# Designing a minibinder for a LOB domain-containing protein

The target is a LOB domain-containing protein from Mesangiospermae.

Target sequence: MAGSGGTPCASCKLLRRRCTAECVFAPYFPAEEAQRFAMVHRVFGASNVSKMLQEVPAAQRADAVSSLVYEANARVRDPVYGCVAAISFLQQQVSHLQMQLALAHAETSALQLQLQDERQQHILVQNAHHQLMLQEACLKQESMWT

Starting binder: DEDDEEEEERKELAKKYKKALIEFLKWVKANGIKLSEEAKRHVKMRAKLYKIALKNYGVYEGLEELEELVEEVVENN

Predicted complex (target, then binder):
């Protein structure tokens, strides 16, 4: 089969250069993935992407490309947080759980104050009852002396 | 000229996102959050890619701090 007339990968097509068998982009940006490469190139630059892929072990390069593509897409949706979009989702989940925990602590504190108030009312009632019983005993003792 | 302007924009964005990742890792550390193994690999890959990009621009500020945070928060638990 003649491979010499093959379509250059998306990166070589955009960069207007010859696509060789040693092209680091070709396995991850075939010609039909032109939009993915265009976005990654815009965000990082082809020189940086090439250096990144060469410095990453070959077994991890597919993950690196996925990370770069995800990052580039995230910038369209959130220019401030872009590359940390997945991290931002985790931050939102933790913030939500922290808010729920704070609400639970507030409920616990309110219940503790309610219990303290109920104990104080009980003590006051017991003290009033005790004072009344003492007063009755004193009155009975006085009547014995006629 | 156009290439210079685009490259300067990429440089500034890379610096901005490096700073965002540092702040995220500080927040993870401060709150005692345990990341899943998948999240750890994801964060580690992103930190590596930003380090490479910034070194290519000649920007070294904050890279040692980023590496220390990744080691402390992601690699060493």

None of these binders has been made or assayed, so every structure and every effect on binding is a prediction.

## Step 1

Q: The starting binder has no reliably modelled position on the target, so its contacts are unknown. What comes of L49->Y + Y57->S, both in its second helix?

A: Computed binding holds about level, and the starting design remains the incumbent, the best so far. The variant cannot be placed reliably either.

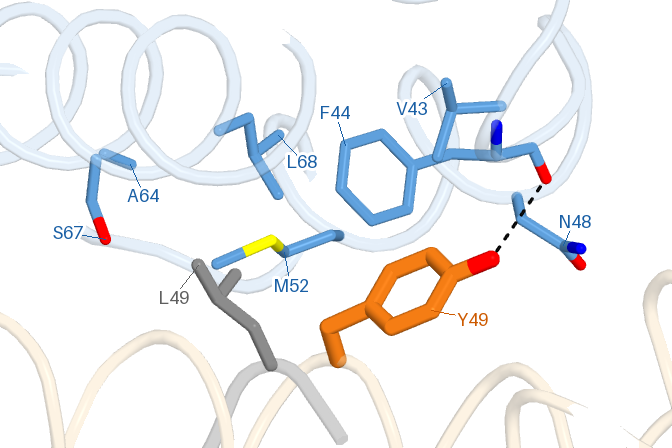
The binder's L49->Y swap, with the old side chain in gray, the new in orange, and target residues including F44, M52 and L68 in blue. Throughout, dashed lines are the polar contacts of just the one model drawn; the discussion ignores those that don't recur across predictions.

## Step 2

Q: V43->A + I52->L shortens one hydrophobic side chain in the binder's second helix and reshapes another. Neither has known contacts. How does the pair fare?

A: It underperforms in silico and is dropped. Without a trustworthy structure of the complex, the cause stays open.

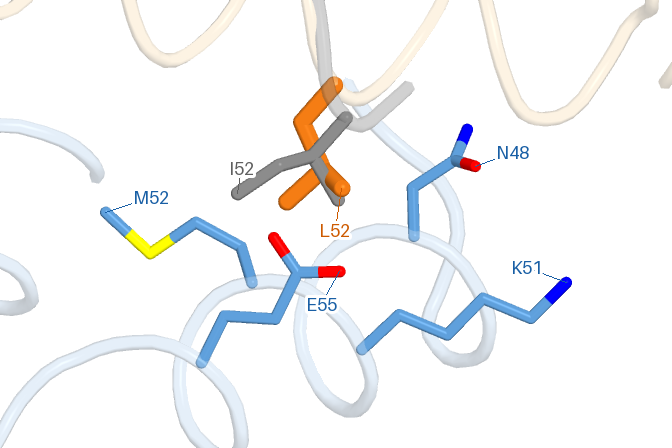
The binder's I52->L swap with target N48, K51, M52 and E55.

## Step 3

Q: L21->D + Y57->W puts an acid in the binder's first helix and a larger ring in its second. What follows?

A: By the model, the variant is about as likely to bind as the incumbent, which stays. Its placement is still uncertain.

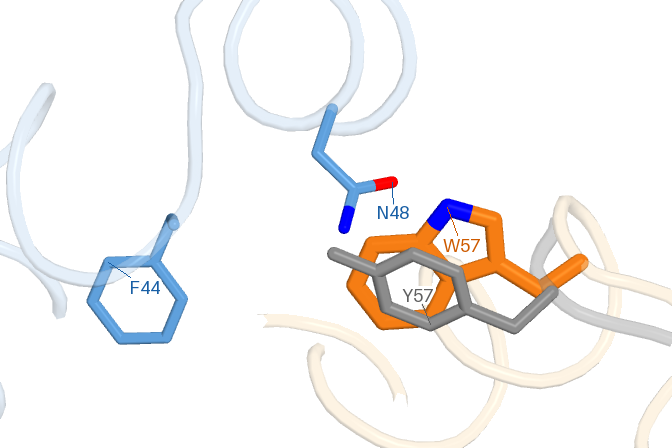
The binder's Y57->W swap with target F44 and N48.

## Step 4

Q: R10->V + Y50->F removes a positive charge from the binder's first helix and a hydroxyl from its second. What is the effect?

A: Computed binding goes down, and neither swap is kept. There are no dependable contacts to explain the decline.

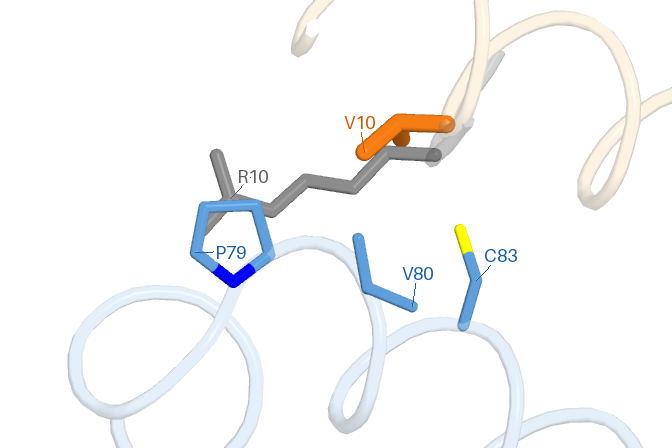
The binder's R10->V swap with target P79, V80 and C83, the old binder overlaid on the new pose.

## Step 5

Q: K16->T + V43->A pairs the earlier alanine swap with the loss of a lysine from the binder's first helix. How does this combination do?

A: It is computed to be roughly neutral, so the incumbent stands. That hints at I52->L as the liability in step 2, although K16->T could be masking a cost of V43->A.

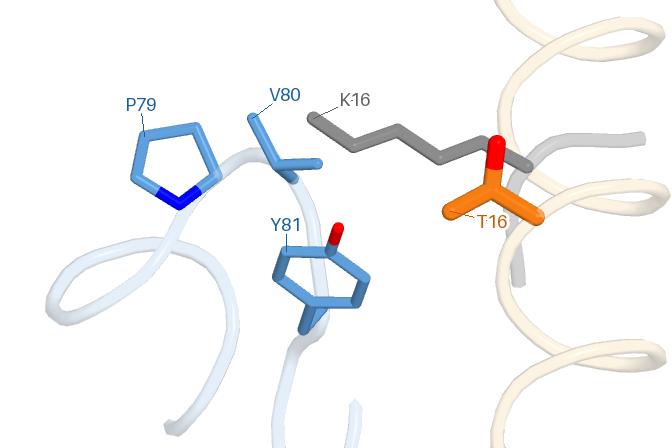
The binder's K16->T swap with target P79, V80 and Y81.

## Step 6

Q: In the binder's second helix, M45->A + N56->L cuts back a long side chain and makes a polar one hydrophobic. What happens?

A: The pair is computed to be unfavorable and is discarded. How the binder meets the target remains unresolved.

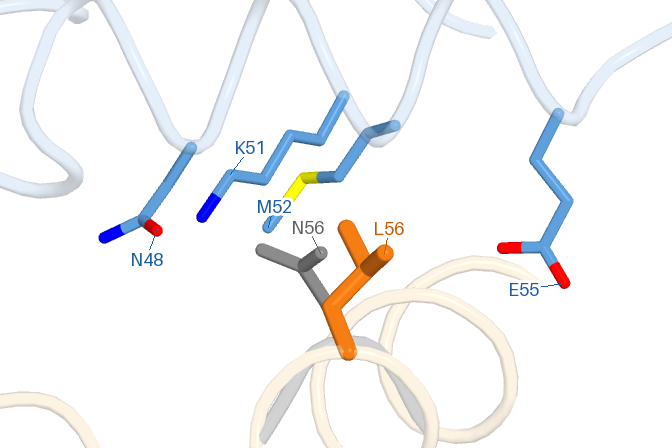
The binder's N56->L swap with target N48, K51, M52 and E55, the old binder overlaid on the new pose.

## Step 7

Q: A14->F turns a methyl side chain with no known contacts, in the binder's first helix, into an aromatic one. What is the result?

A: The binder is more likely to bind, by the model, and becomes the incumbent. It now has a well-defined position, with its F14 against target F44 and M52. The ring probably anchors it by reaching a hydrophobic patch that alanine is too short to cover.

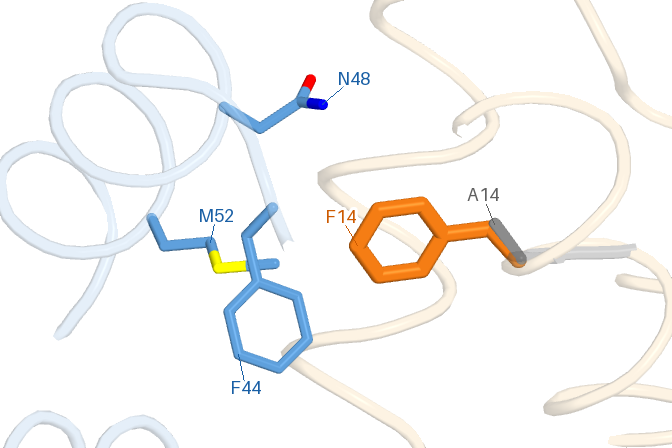
The binder's A14->F swap with target F44, N48 and M52, the old binder overlaid on the new pose.

## Step 8

Q: Binder Y17, in the first helix, lies against target R75 and C83 and hydrogen-bonds to that arginine. Binder M45, in the second, touches target Q60 and A64. What does Y17->W + M45->Y do?

A: Computed binding goes up sharply, and both swaps are carried forward. The binder repositions, with its W17 against target V43, F44, R75 and V80 and hydrogen-bonded to the backbone of target P79. Its Y45 meets target M52, D63, A64 and S67 and hydrogen-bonds to the aspartate. Binder R41 also gains a salt bridge to target D63, and binder Y50 a hydrogen bond to target R75.

Each new ring combines a broad surface with a hydrogen-bond donor, which plausibly suits these partly polar patches. Their separate contributions are unknown.

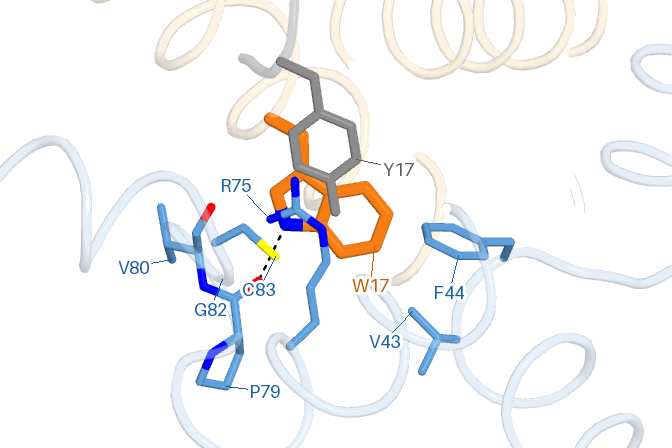
The binder's Y17->W swap with target V43, F44, R75, P79 and V80.

## Step 9

Q: Binder L49, in the second helix, nestles among target F44, N48, M52 and L68. How does L49->M compare?

A: It performs about equally in silico, and leucine stays. Methionine keeps those partners and adds target V49, while binder Y50 picks up contact with target E71. The site seems content with either hydrophobic chain, and the added contacts bring no clear predicted gain.

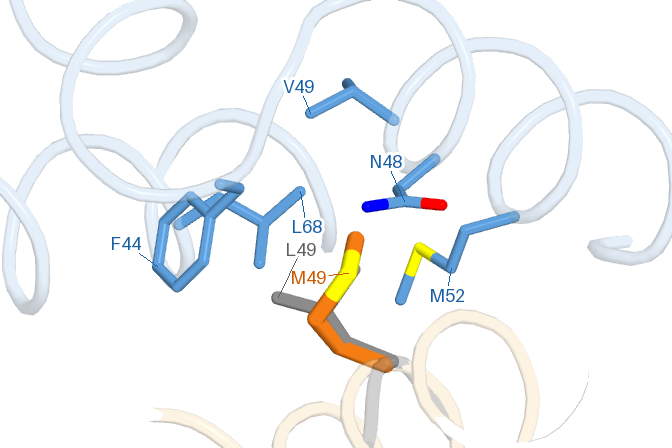
The binder's L49->M swap with target F44, V49, M52 and L68, the old binder overlaid on the new pose.

## Step 10

Q: Binder Y45 covers target M52, D63, A64 and S67 and hydrogen-bonds to the aspartate. What happens with Y45->N?

A: The swap is predicted to destabilize the complex and is rejected. The binder shifts, bringing its H42 against target Y70. Asparagine retains the hydrogen bond and most neighbors but no longer lies against target D63, which suggests that the ring's surface adds something beyond the bond.

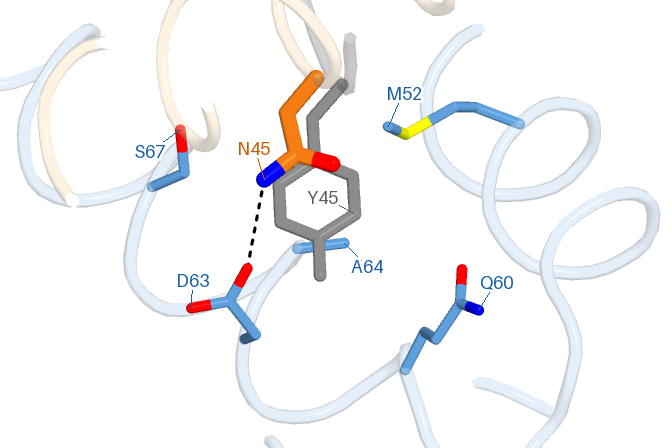
The binder's Y45->N swap with target M52, D63, A64 and S67.

## Step 11

Q: Binder R10, in the first helix, hydrogen-bonds to the backbone of target R42 and stretches along target F44 and G45. Binder A53, in the second, touches target N48. What about R10->E + A53->G?

A: This variant is far less likely to bind, by the model, and is dropped. Binder E10 finds no lasting partner, G53 only grazes target N48, and binder Y57 loses its hydrogen bond to that asparagine. Lost packing at either site could be responsible, and glycine may also loosen the helix.

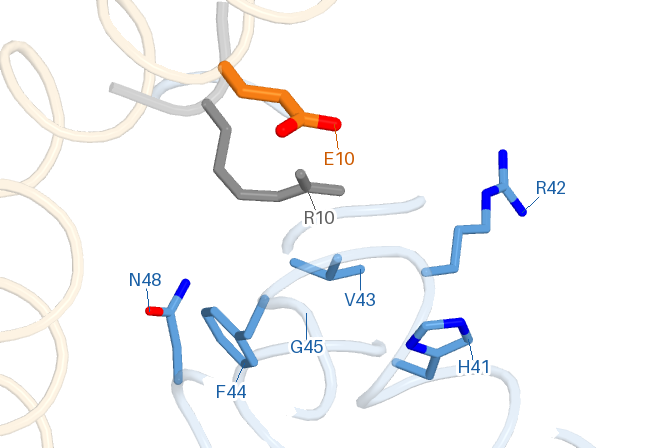
The binder's R10->E swap with target R42, F44 and G45.

## Step 12

Q: R10->K + L49->V preserves charge at one binder site and hydrophobicity at the other. The arginine contacts target R42, F44 and G45, and the leucine target F44, N48, M52 and L68. How does the pair fare?

A: It underperforms badly in silico, so the incumbent stays. Lysine keeps the backbone hydrogen bond but gives up target F44 and G45, while valine falls short of target M52 and L68. The bond from binder Y57 to target N48 goes too. Size and shape appear to matter here, though the blame cannot be divided.

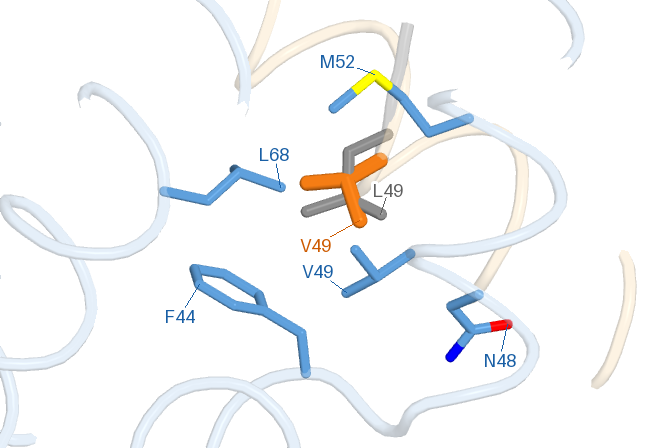
The binder's L49->V swap with target F44, N48, M52 and L68.

## Step 13

Q: Binder R41, in the second helix, forms a salt bridge with target D63. What does R41->Y bring?

A: Computed binding goes down, and arginine is retained. Tyrosine rests on target D63 and S67 and bonds to the aspartate's backbone. The binder moves, however, so that its Y45 loses the hydrogen bond to target D63 and its W27 leaves target Q91. The charge pair probably helps hold the binder in register.

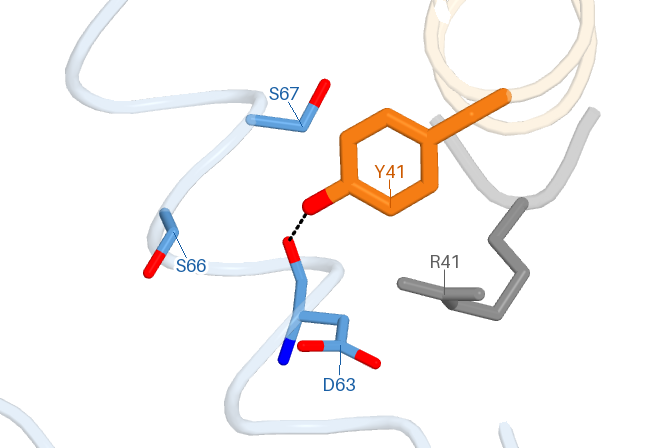
The binder's R41->Y swap with target D63, S66 and S67.

## Step 14

Q: Binder S36 sits in a loop with no regular target partner. Binder R46, in the second helix, lies against target E71 and forms a salt bridge with it. What follows from S36->L + R46->M?

A: The pair is predicted to stabilize the complex, giving a new incumbent. Binder L36 still has no regular partner, while M46 fits against target S67, L68 and E71. Binder H42 moves its hydrogen bond from target S67 to E71, and binder W27 and I33 gain contact with target S88 and Q91, respectively.

Methionine may suit the hydrophobic surface at target L68 while leaving the glutamate to the histidine. An indirect effect of the loop swap is also possible.

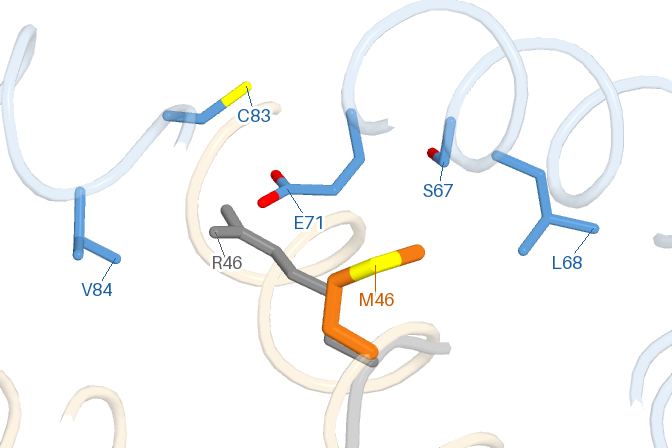
The binder's R46->M swap with target S67, L68 and E71.

## Step 15

Q: Binder A20, in the first helix, touches target Y81, and binder Y45 spans target M52, D63, A64 and S67. How does A20->E + Y45->S turn out?

A: Computed binding hardly changes, and the incumbent holds. Binder E20 forms a salt bridge with target R75 and touches G82, while binder S45 only hydrogen-bonds to target S67. Elsewhere, binder R10 and F14 gain contacts, but W17 loses some and R41 loses its salt bridge. The gains may offset removal of the ring.

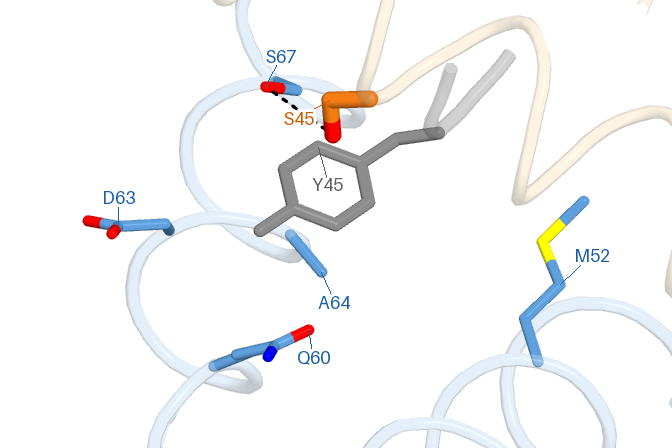
The binder's Y45->S swap with target M52, D63, A64 and S67.

## Step 16

Q: Binder L35, in the loop, brushes target I87. What is the effect of L35->M?

A: It is computed to be about neutral and is not adopted. Methionine makes no persistent contact, so this position probably contributes little. Binder R10 gains a bond to the backbone of target H41, while binder W27 slips off target S88.

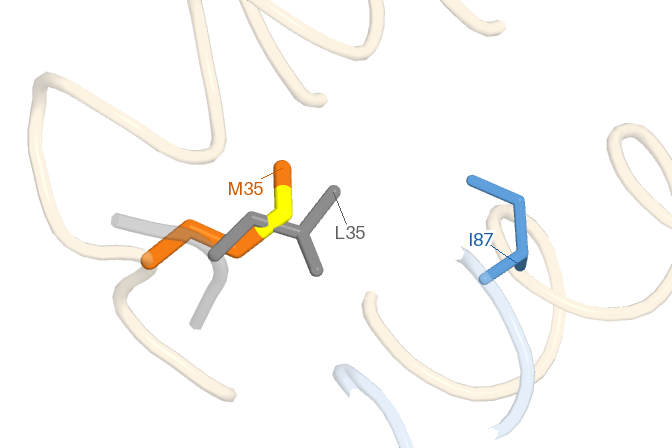
The binder's L35->M swap with target I87.

## Step 17

Q: Binder R10 engages target R42, F44 and G45, and binder I52, in the second helix, leans on target K51, M52 and E55. What comes of R10->F + I52->T?

A: The variant roughly ties in silico, leaving the incumbent in place. Phenylalanine loses the backbone bond but still covers target F44 and G45. Threonine keeps target K51 and M52 and hydrogen-bonds to E55. Alongside steps 11 and 12, this suggests that coverage matters more than charge at binder position 10, though each comparison includes a second swap.

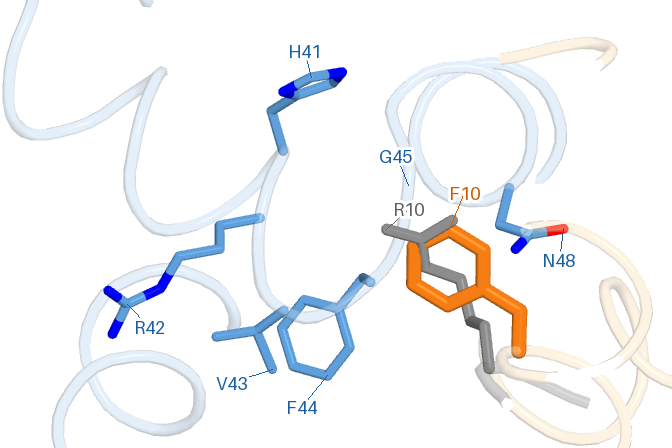
The binder's R10->F swap with target R42, F44 and G45.

## Step 18

Q: In the incumbent, binder F14 touches target F44, and binder L49 touches target F44, N48 and M52. What does F14->W + L49->Q do?

A: The pair is computed to be strongly unfavorable and is discarded. Tryptophan reaches target F44 and M52, while glutamine meets target M52 and L68 but leaves F44 and N48. Binder R41 and Y45 both lose their polar links to target D63. An amide may be costly among hydrophobic neighbors, or the larger ring may crowd them.

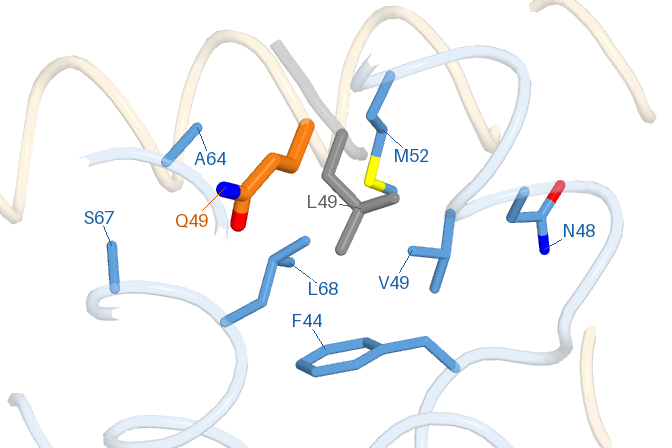
The binder's L49->Q swap with target F44, N48, M52 and L68.

## Step 19

Q: Binder H42, in the second helix, sits against target S67, E71 and C83 and hydrogen-bonds to the glutamate. What happens with H42->E?

A: Computed binding goes down steeply, and histidine stays. The new side chain has no stable contact, and the binder shifts. Its W27 leaves target S88, its M46 leaves target S67, and its Y45 loses the bond to target D63. Repulsion from target E71, on top of the lost histidine contacts, is the likely cause.

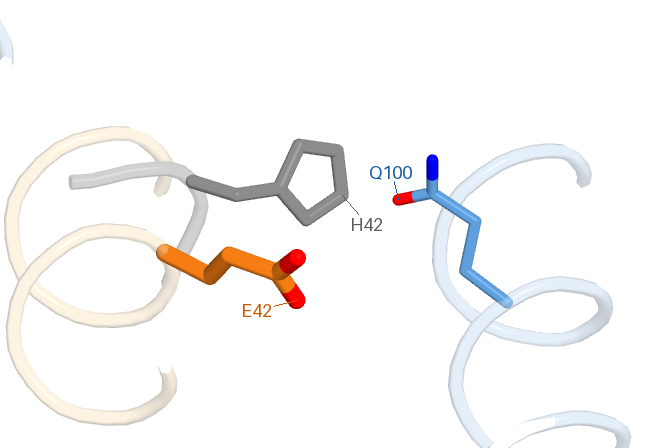
The binder's H42->E swap with target Q100, the old binder overlaid on the new pose.

## What this target wants from a binder

The best design overall comes from step 14 and carries A14->F + Y17->W + S36->L + M45->Y + R46->M. It far outperforms the start in silico, and its interface is modelled with confidence.

Final binder: DEDDEEEEERKELFKKWKKALIEFLKWVKANGIKLLEEAKRHVKYMAKLYKIALKNYGVYEGLEELEELVEEVVENN

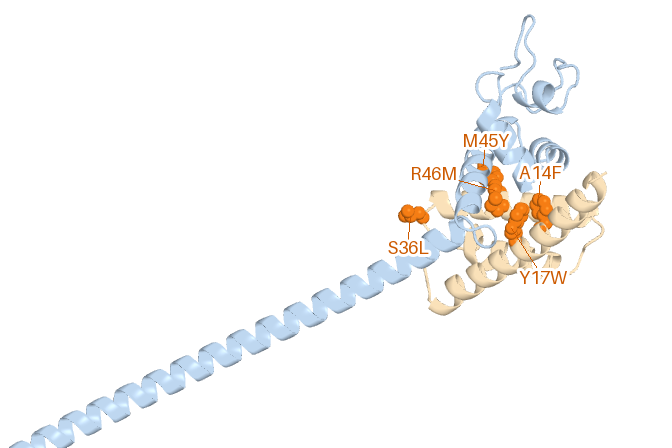
The final complex, with the target in pale blue, the binder in pale orange and side chains that differ from the start as orange spheres.

The predictions favor hydrophobic cover for target F44 and M52, supplied by phenylalanine at binder position 14 and leucine or methionine at 49. At binder position 10, they appear to prefer a side chain that lies across target F44 and G45, as arginine and phenylalanine do. Binder W17 and Y45, rings that also donate hydrogen bonds, are favored as a pair.

Opposite the target's acids, the model favors binder R41 for target D63 and binder H42 for target E71. Binder M46 fits alongside, though it is only assessed together with L36. Binder F24 and W27 extend the interface along target V84 to Q91, but no swap probes them.

The predictions argue against an acid at binder position 42, tyrosine in place of the salt bridge at 41, and shrinking Y45 without compensation. On the weaker evidence of paired swaps, they also discourage glutamate or lysine at binder position 10, tryptophan at 14, valine or glutamine at 49, and glycine at 53.